Side-chain preferences of a minibinder against a germin-like protein

The target is a germin-like protein from seed plants, represented by this sequence: MWNKLILLNVVALTFNYIALAYEPSPLQDFCVADPNSSVKVNGVTCKNPMQVQAEDFFFSGLHLRGNTSNQLGSKVTPVFATQLPGLNTLGISMVRIDYAPWGLNPPHTHPRATEILTVLEGTLQVGFVTSNPDNRFITKVLQKGDVFVFPVGLVHFQRNVGNGNAVLLLLH

The starting design is a 71-residue minibinder: EDFEFYPAGGGEKEELAQAMVKMAKVDPEFAKSIIKYLKYFLKKMEESGSDKRPYGMTKEELKELIKKLEQ

Computed backbone of the complex, before any changes:
């Protein structure tokens, strides 16, 4: 009786170890998103690797302006795994954000990776608040070609402070 | 639709509110921009009867935040 319980516990611990050893790892080149595939790697549905093609790593249209005719005066054009299936499991993404002259990307936080941005057009104020207890407000006005970093997990914002449209490109 | 300017993330609404108040105290033009923005959402919530919650806030919580920002 006790020997069977000990064996079951050892087998269970062994399976947990094997499952951890089969997590998606740096040894796997990619896992292209495929919601219709029965193939799973570490609980994530992947396209058959032998059927992957260049198009799975391609996205077009990021040069197109977003429509800022809304109450925010801003529009996010995302490049996530839903738009670019090859991004799945790679841990990066990209967005374009367009701003009308009064446009705002208001204060927000998400469990996101660190974000880096560059200004493609116009003049943007950006900033973040540091963690408790210091709570420093760190802000900068950026011009075209300037680069700024948002550390992970901090409340941050962007705002158009120029007279014309503004555009940024943001990666994380 | 108008309320979906950002995906509602895992952030704490209290942390967001405190950060907005902090930013508004040191930047009056930011304060004007965010107050106008929050008042717009409050108006839309009242008019439409929508159950959507900007920043995860109720109408009452949003009204309290606007009051703090206007101080």
């Amino acid at each position: 009786m006790w020997n069977k319980l000990i064996l079951l516990n050892v087998v269970a611990l062994t399976f947990n170890y094997i499952a951890l050893a089969y997590e998606p790892s740096p040894l796997q080149d990619f896992c292209v998103a495929d919601p219709n595939s029965s193939v799973k790697v570490n609980g994530v549905t992947c396209k058959n690797p032998m059927q992957v093609q260049a198009e799975d790593f391609f996205f077009s249209g990021l040069h197109l302006r977003g429509n800022t005719s809304n109450q925010l005066g801003s529009k996010v054009t995302p490049v996530f795994a839903t738009q670019l299936p090859g991004l799945n499991t790679l841990g990066i993404s990209m967005v374009r954000i367009d701003y009308a002259p009064w446009g705002l990307n208001p204060p927000h936080t998400h469990p996101r990776a660190t974000e880096i941005l560059t200004v493609l057009e116009g003049t943007l104020q950006v900033g973040f608040v540091t963690s408790n207890p210091d709570n420093r407000f760190i802000t900068k006005v950026l011009q075209k070609g300037d680069v700024f970093v948002f550390p992970v997990g901090l409340v941050h914002f962007q705002r158009n402070v120029g007279n014309g449209n503004a555009v940024l490109l943001l990666l994380h | 639709e108008d309320f979906e300017f950002y995906p509602a993330g895992g952030g704490e609404k209290e942390e967001l509110a405190q950060a907005m108040v902090k930013m508004a105290k040191v930047d009056p033009e930011f304060a004007k921009s965010i107050i106008k923005y929050l008042k717009y959402f409050l108006k839309k919530m009242e008019e439409s009867g929508s159950d959507k919650r900007p920043y995860g806030m109720t109408k009452e919580e949003l009204k309290e935040l606007i009051k703090k920002l206007e101080q």

The site combines a hydrophobic strand surface (target Val129, Phe137 and Phe157, with Val155 adjoining) with loops carrying target Leu72 and Leu104 to Thr109. Target Gln125 and Arg159 offer polar partners. The binder meets it with two helices and loop residues including Tyr6, Asp27 and Tyr55. All structures and binding effects here are computed predictions, not experimental findings. Each variant carries one or two swaps in the binder and is compared with the reference, the best design up to that point.

If p.Glu29Lys and p.Tyr37Gln are introduced into the second helix, binding is predicted to weaken. In the reference, binder Glu29 grazes target Arg159, and binder Tyr37 lies against target Leu72, Leu104 and Pro106. A lysine near the arginine may be repelled, but the variant cannot be placed reliably on the target, and neither swap can be blamed alone.

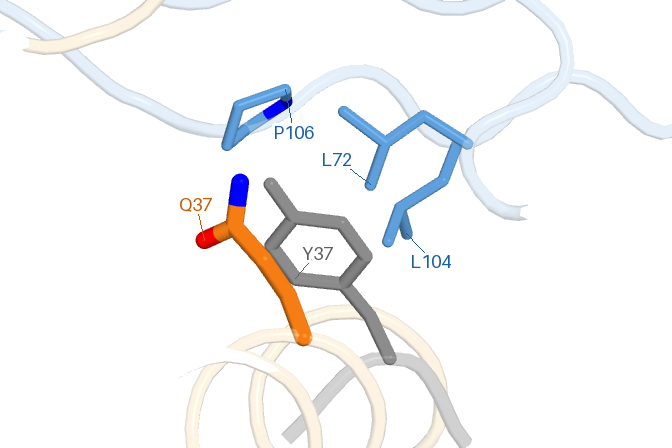
Binder p.Tyr37Gln, with the old side chain in gray, the new in orange, and target Leu72, Leu104 and Pro106 in blue. Dashes in these pictures mark polar contacts in a single prediction; the discussion ignores those that don't recur across predictions.

The expected effect of p.Ala8Ser on affinity is negligible. Neither side chain makes lasting contact with the target from this loop, so the added hydroxyl presumably has no partner.

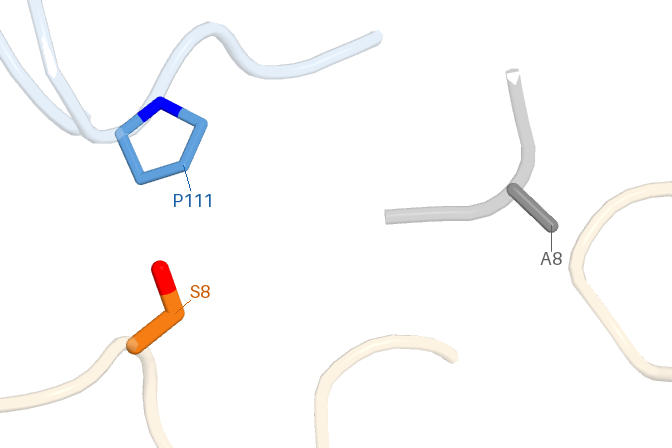
Binder p.Ala8Ser with target Pro111, the old binder superimposed on the new pose.

For p.Glu15Tyr with p.Met20Phe, both in the first helix, the computed verdict is neutral. Binder Glu15 only brushes target Gly153 and Val155, whereas the tyrosine hydrogen-bonds to the backbone of target Val129 and Val155 and packs against their neighbors. Either residue at binder position 20 rests on target Pro107. Binder Met23 meanwhile loses target Phe128 and Val155, which may offset the new contacts. The starting design remains the reference.

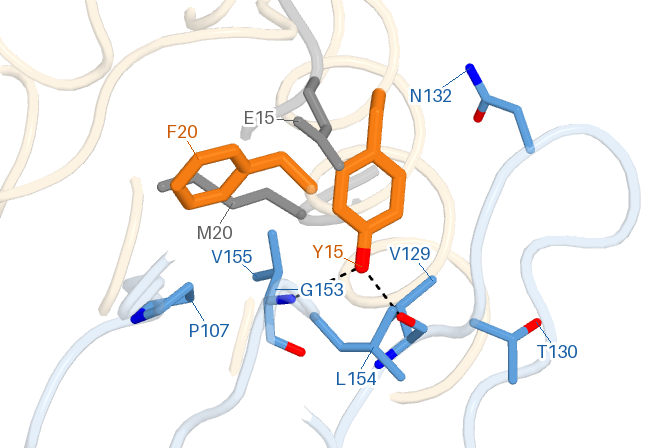
Binder p.Glu15Tyr and p.Met20Phe among target residues including Pro107, Val129, Asn132 and Val155.

Taken together, p.Leu16Ile and p.Tyr37Ala appear to favor binding in the model, and this variant becomes the reference. In the first helix, Leu16 packs against target His108 and Val155, while isoleucine only skims target Pro107, Thr109 and Val155. Binder Ala37 retains just target Pro106 from the tyrosine's partners. Elsewhere, binder Asp27 trades its hydrogen bond with target Gln125 for a salt bridge with Arg159, and binder Phe30 gains target Phe137 and Arg159. Since both swapped positions lose contact, the benefit may come from a resettling of the helices; the share of each swap is unknown.

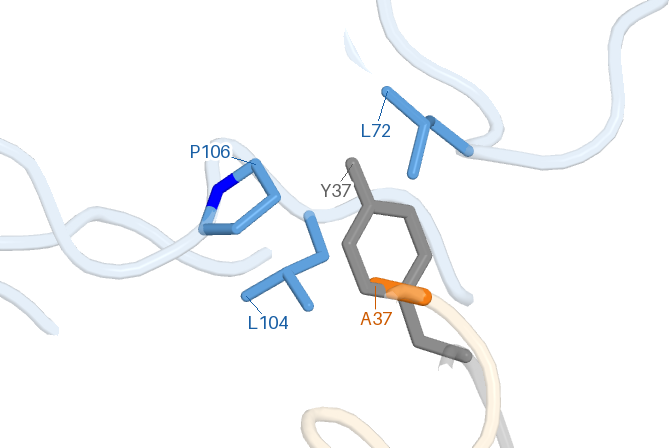
Binder p.Tyr37Ala beside target Leu72, Leu104 and Pro106.

Swapped into the reference, p.Phe30Tyr and p.Lys36Ser severely impair predicted binding. In the second helix, Phe30 sits among target Leu104, Phe137, Phe157 and Arg159, while binder Lys36 scarcely reaches target Gln71 and Trp102. An added hydroxyl could be costly in the largely nonpolar surroundings of position 30, but the swaps are not separated and the variant yields no dependable structure.

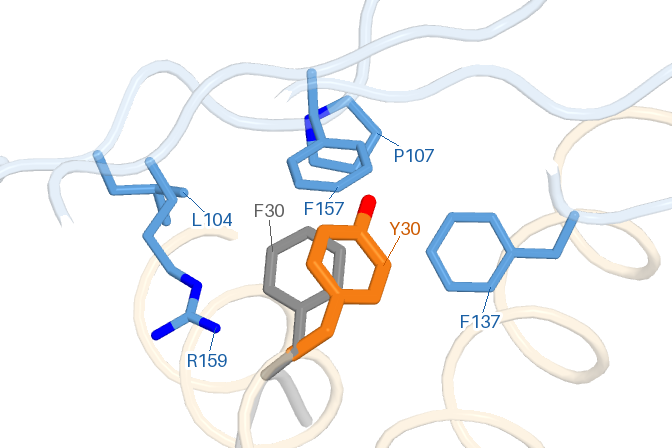
Binder p.Phe30Tyr with target Leu104, Pro107, Phe137, Phe157 and Arg159.

Computationally, the binder carrying p.Ala19Met binds less favorably than the reference. Ala19 faces target Val129 and Val155 from the first helix. Methionine keeps both and reaches target Pro107, but binder Met23 loses that proline, binder Phe30 loses target Phe137, and binder Ala37 loses target Pro106. The longer side chain seems to gain its contact at the expense of other interface residues.

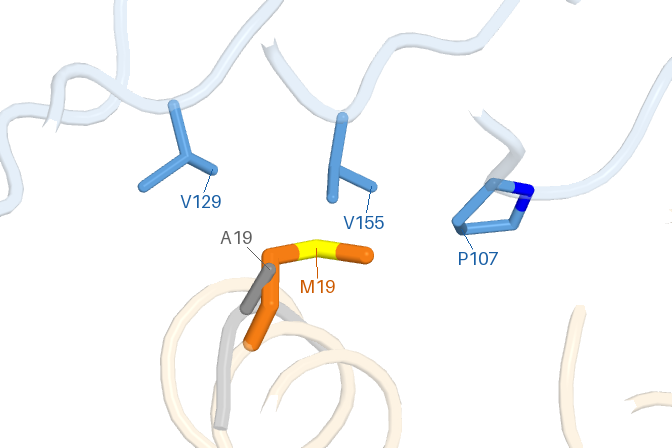
Binder p.Ala19Met against target Pro107, Val129 and Val155.

If p.Ile16Gln and p.Ala19Val are introduced, binding is expected to weaken. The first puts a polar amide near target Pro107, Thr109 and Val155, and the second adds a branched side chain where alanine meets target Val129 and Val155. Crowding at binder position 19 would agree with the methionine result, although no trustworthy pose is available to show which swap matters.

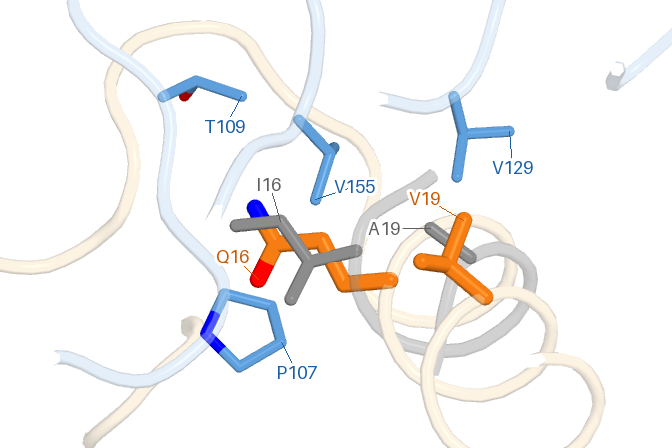
Binder p.Ala19Val and p.Ile16Gln with target Pro107, Thr109, Val129 and Val155.

The predicted effect of p.Phe30Leu on affinity is strongly beneficial, and the swap is carried forward. Leucine keeps the packing against target Phe137 and Phe157 and gives up target Leu104 and Arg159. Binder Ser33 now meets target Leu104, and binder Asp27 returns from target Arg159 to its hydrogen bond with Gln125. A smaller, still hydrophobic side chain probably fits the two target rings better and lets nearby binder residues settle.

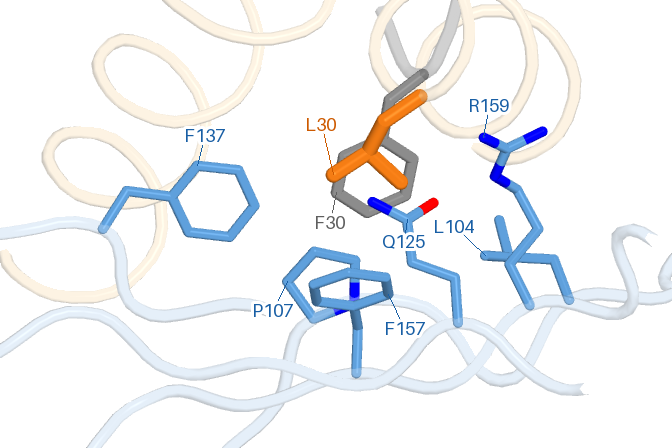
Binder p.Phe30Leu among target Leu104, Pro107, Gln125, Phe137, Phe157 and Arg159.

For p.Phe5Arg with p.Gly10Pro, the computed verdict is a gain, and both enter the reference. They lie in the loop preceding the first helix. Phe5 has no persistent target contact, whereas arginine lightly touches target Leu72, Ser74 and Val76; binder position 10 has no steady partner either way. Binder Tyr6 gains packing against target Leu72, and binder Ile16 against target Thr109. Proline may stiffen the loop, and arginine may suit an exposed position, but neither effect is isolated.

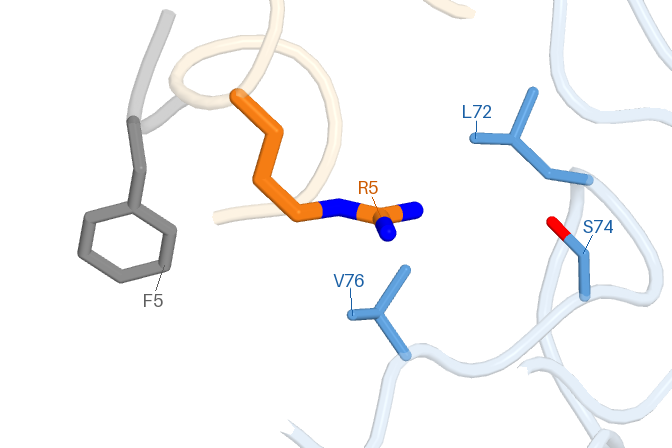
Binder p.Phe5Arg near target Leu72, Ser74 and Val76.

Taken as a pair, p.Tyr6Phe and p.Lys22Val appear binding-neutral in the model and are not retained. Phenylalanine loses the hydrogen bond to target Asn105 but preserves ring packing against target Leu72, Pro106 and His108, which suggests that the hydroxyl is dispensable. In the first helix, binder position 22 exchanges target Phe137 for Val129 and Asn135.

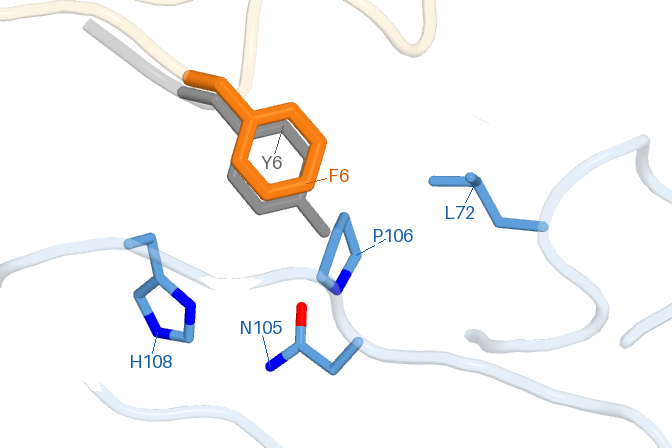
Binder p.Tyr6Phe with target Leu72, Asn105, Pro106 and His108.

Swapped into the reference, p.Asp2Glu and p.Asp27Glu leave predicted binding about the same, so both loop aspartates stay. Each swap keeps the charge and adds a methylene. Binder Glu2 retains target Leu72, reaches target Asn70 and forms a salt bridge with target Lys75, while binder Glu27 preserves the hydrogen bond to target Gln125. The new salt bridge may be worth little because water competes for charges at the edge of an interface.

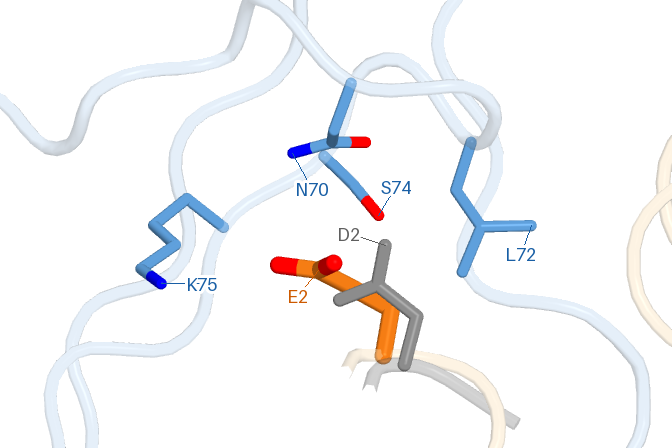
Binder p.Asp2Glu beside target Asn70, Leu72, Ser74 and Lys75.

Computationally, the binder carrying p.Arg5Gln and p.Val26Glu binds comparably to the reference, which stands. Glutamine gives up the arginine's faint contacts, suggesting that they contribute little. At the end of the first helix, glutamate packs against target Phe137 as valine does, presumably through its methylene groups, though binder Lys22 loses that ring.

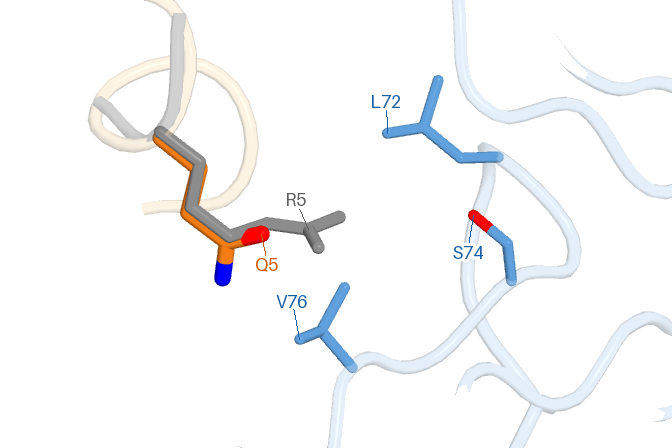
Binder p.Arg5Gln with target Leu72, Ser74 and Val76.

If p.Asp27Pro and p.Glu29Arg are introduced, binding is predicted to weaken sharply. Proline, in the loop between the helices, loses the hydrogen bond to target Gln125 and may distort the turn. Binder Arg29 grazes target Arg159 as the glutamate does, but now brings like charges together. Either change could account for the loss.

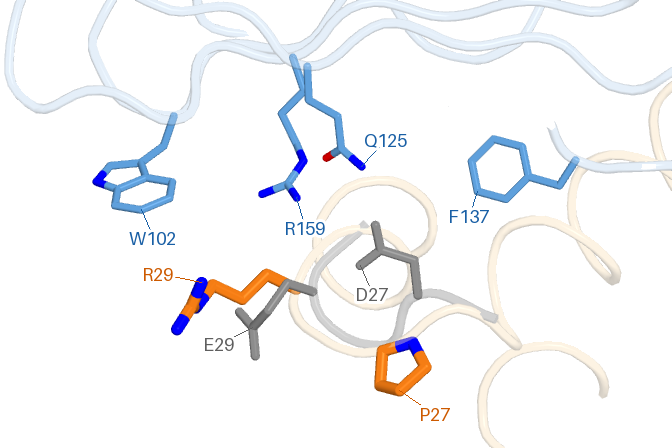
Binder p.Asp27Pro and p.Glu29Arg with target Trp102, Gln125, Phe137 and Arg159.

The expected effect of p.Met23Arg on affinity is strongly detrimental. Met23 extends from the first helix to target Pro107, Val129, Phe137 and Phe157, the hydrophobic center of the site. Arginine keeps only Phe137, while binder Ala19 loses target Val155 and binder Lys22 and Val26 lose target Phe137. The charged group probably resists burial, loosening the helix around it.

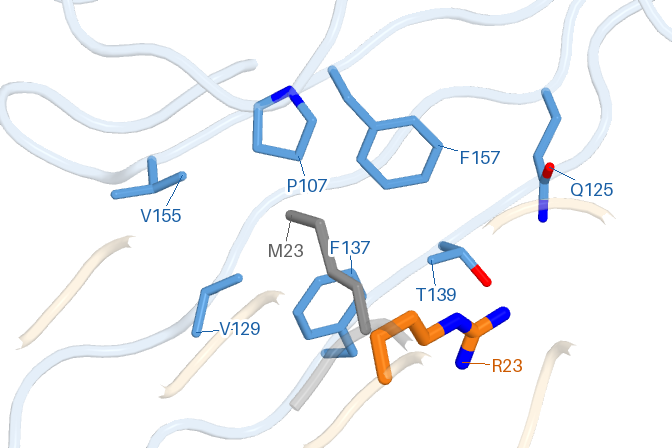
Binder p.Met23Arg among target residues including Pro107, Val129, Phe137 and Phe157.

For p.Met23Tyr, the computed verdict is a large loss. Tyrosine keeps all of the methionine's partners, adds target Phe128 and hydrogen-bonds to the backbone of target Val155, although binder Tyr55 loses target His108. These contacts do not explain so large an effect. A rigid ring with a polar tip may fit poorly where a flexible thioether can adapt.

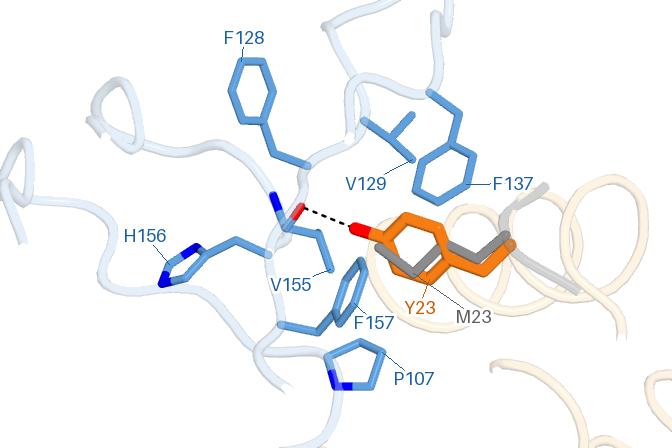
Binder p.Met23Tyr among target residues including Pro107, Phe128, Phe137, Val155 and Phe157.

Taken on its own, p.Tyr6Arg appears to disfavor binding in the model. The tyrosine's packing against target Leu72, Pro106 and His108 disappears along with its hydrogen bond to target Asn105, and arginine merely brushes target Thr109 and Pro111. Binder Ile16 and Tyr55 also lose their packing against target Thr109 and His108, respectively. Set beside the neutral variant containing phenylalanine, this points to the aromatic ring as the useful feature.

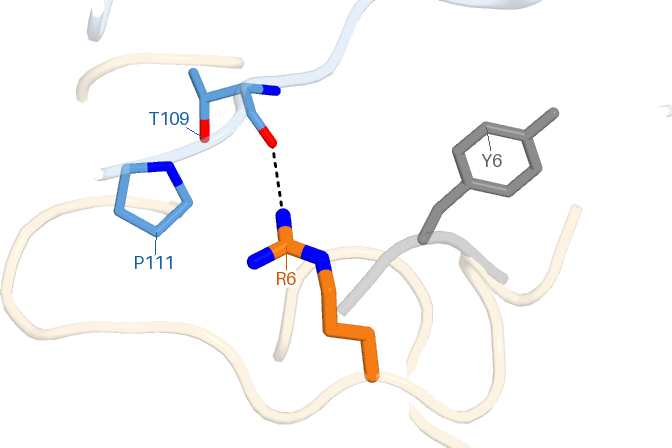
Binder p.Tyr6Arg with target Thr109 and Pro111, the old binder superimposed on the new pose.

The best design of the series carries p.Phe5Arg, p.Gly10Pro, p.Leu16Ile, p.Phe30Leu and p.Tyr37Ala. It is predicted to bind far better than the starting design, with a confidently modelled interface, and has this sequence: EDFERYPAGPGEKEEIAQAMVKMAKVDPELAKSIIKALKYFLKKMEESGSDKRPYGMTKEELKELIKKLEQ

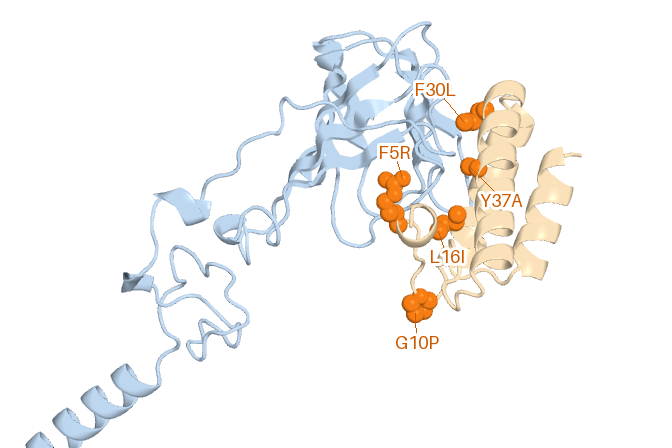
The final complex, with the target in pale blue, the binder in pale orange and the side chains that differ from the start as orange spheres.

The predictions favor a binder that covers the target's hydrophobic strand surface with nonpolar side chains of modest size. These are a flexible methionine at binder position 23, a leucine at 30 against target Phe137 and Phe157, and a small alanine at 19 against target Val129 and Val155. Along the target loops, they favor an aromatic ring at binder position 6, while binder Tyr55, never varied, hydrogen-bonds to the backbone of target Pro107. Either acidic residue at binder position 27 can engage target Gln125. Binder Ile16 with Ala37, and Arg5 with Pro10, are supported only as pairs, and positions 2, 8, 15, 20, 22 and 26 appear to tolerate the swaps tried.

The predictions argue against arginine or tyrosine at binder position 23, added bulk at 19 and arginine at 6. Less certainly, because each comes with a second swap, they also disfavor tyrosine at 30, proline at 27 and a positive charge at 29 near target Arg159. On this surface, predicted affinity seems to follow the fit of the central side chains more closely than the addition of new contacts.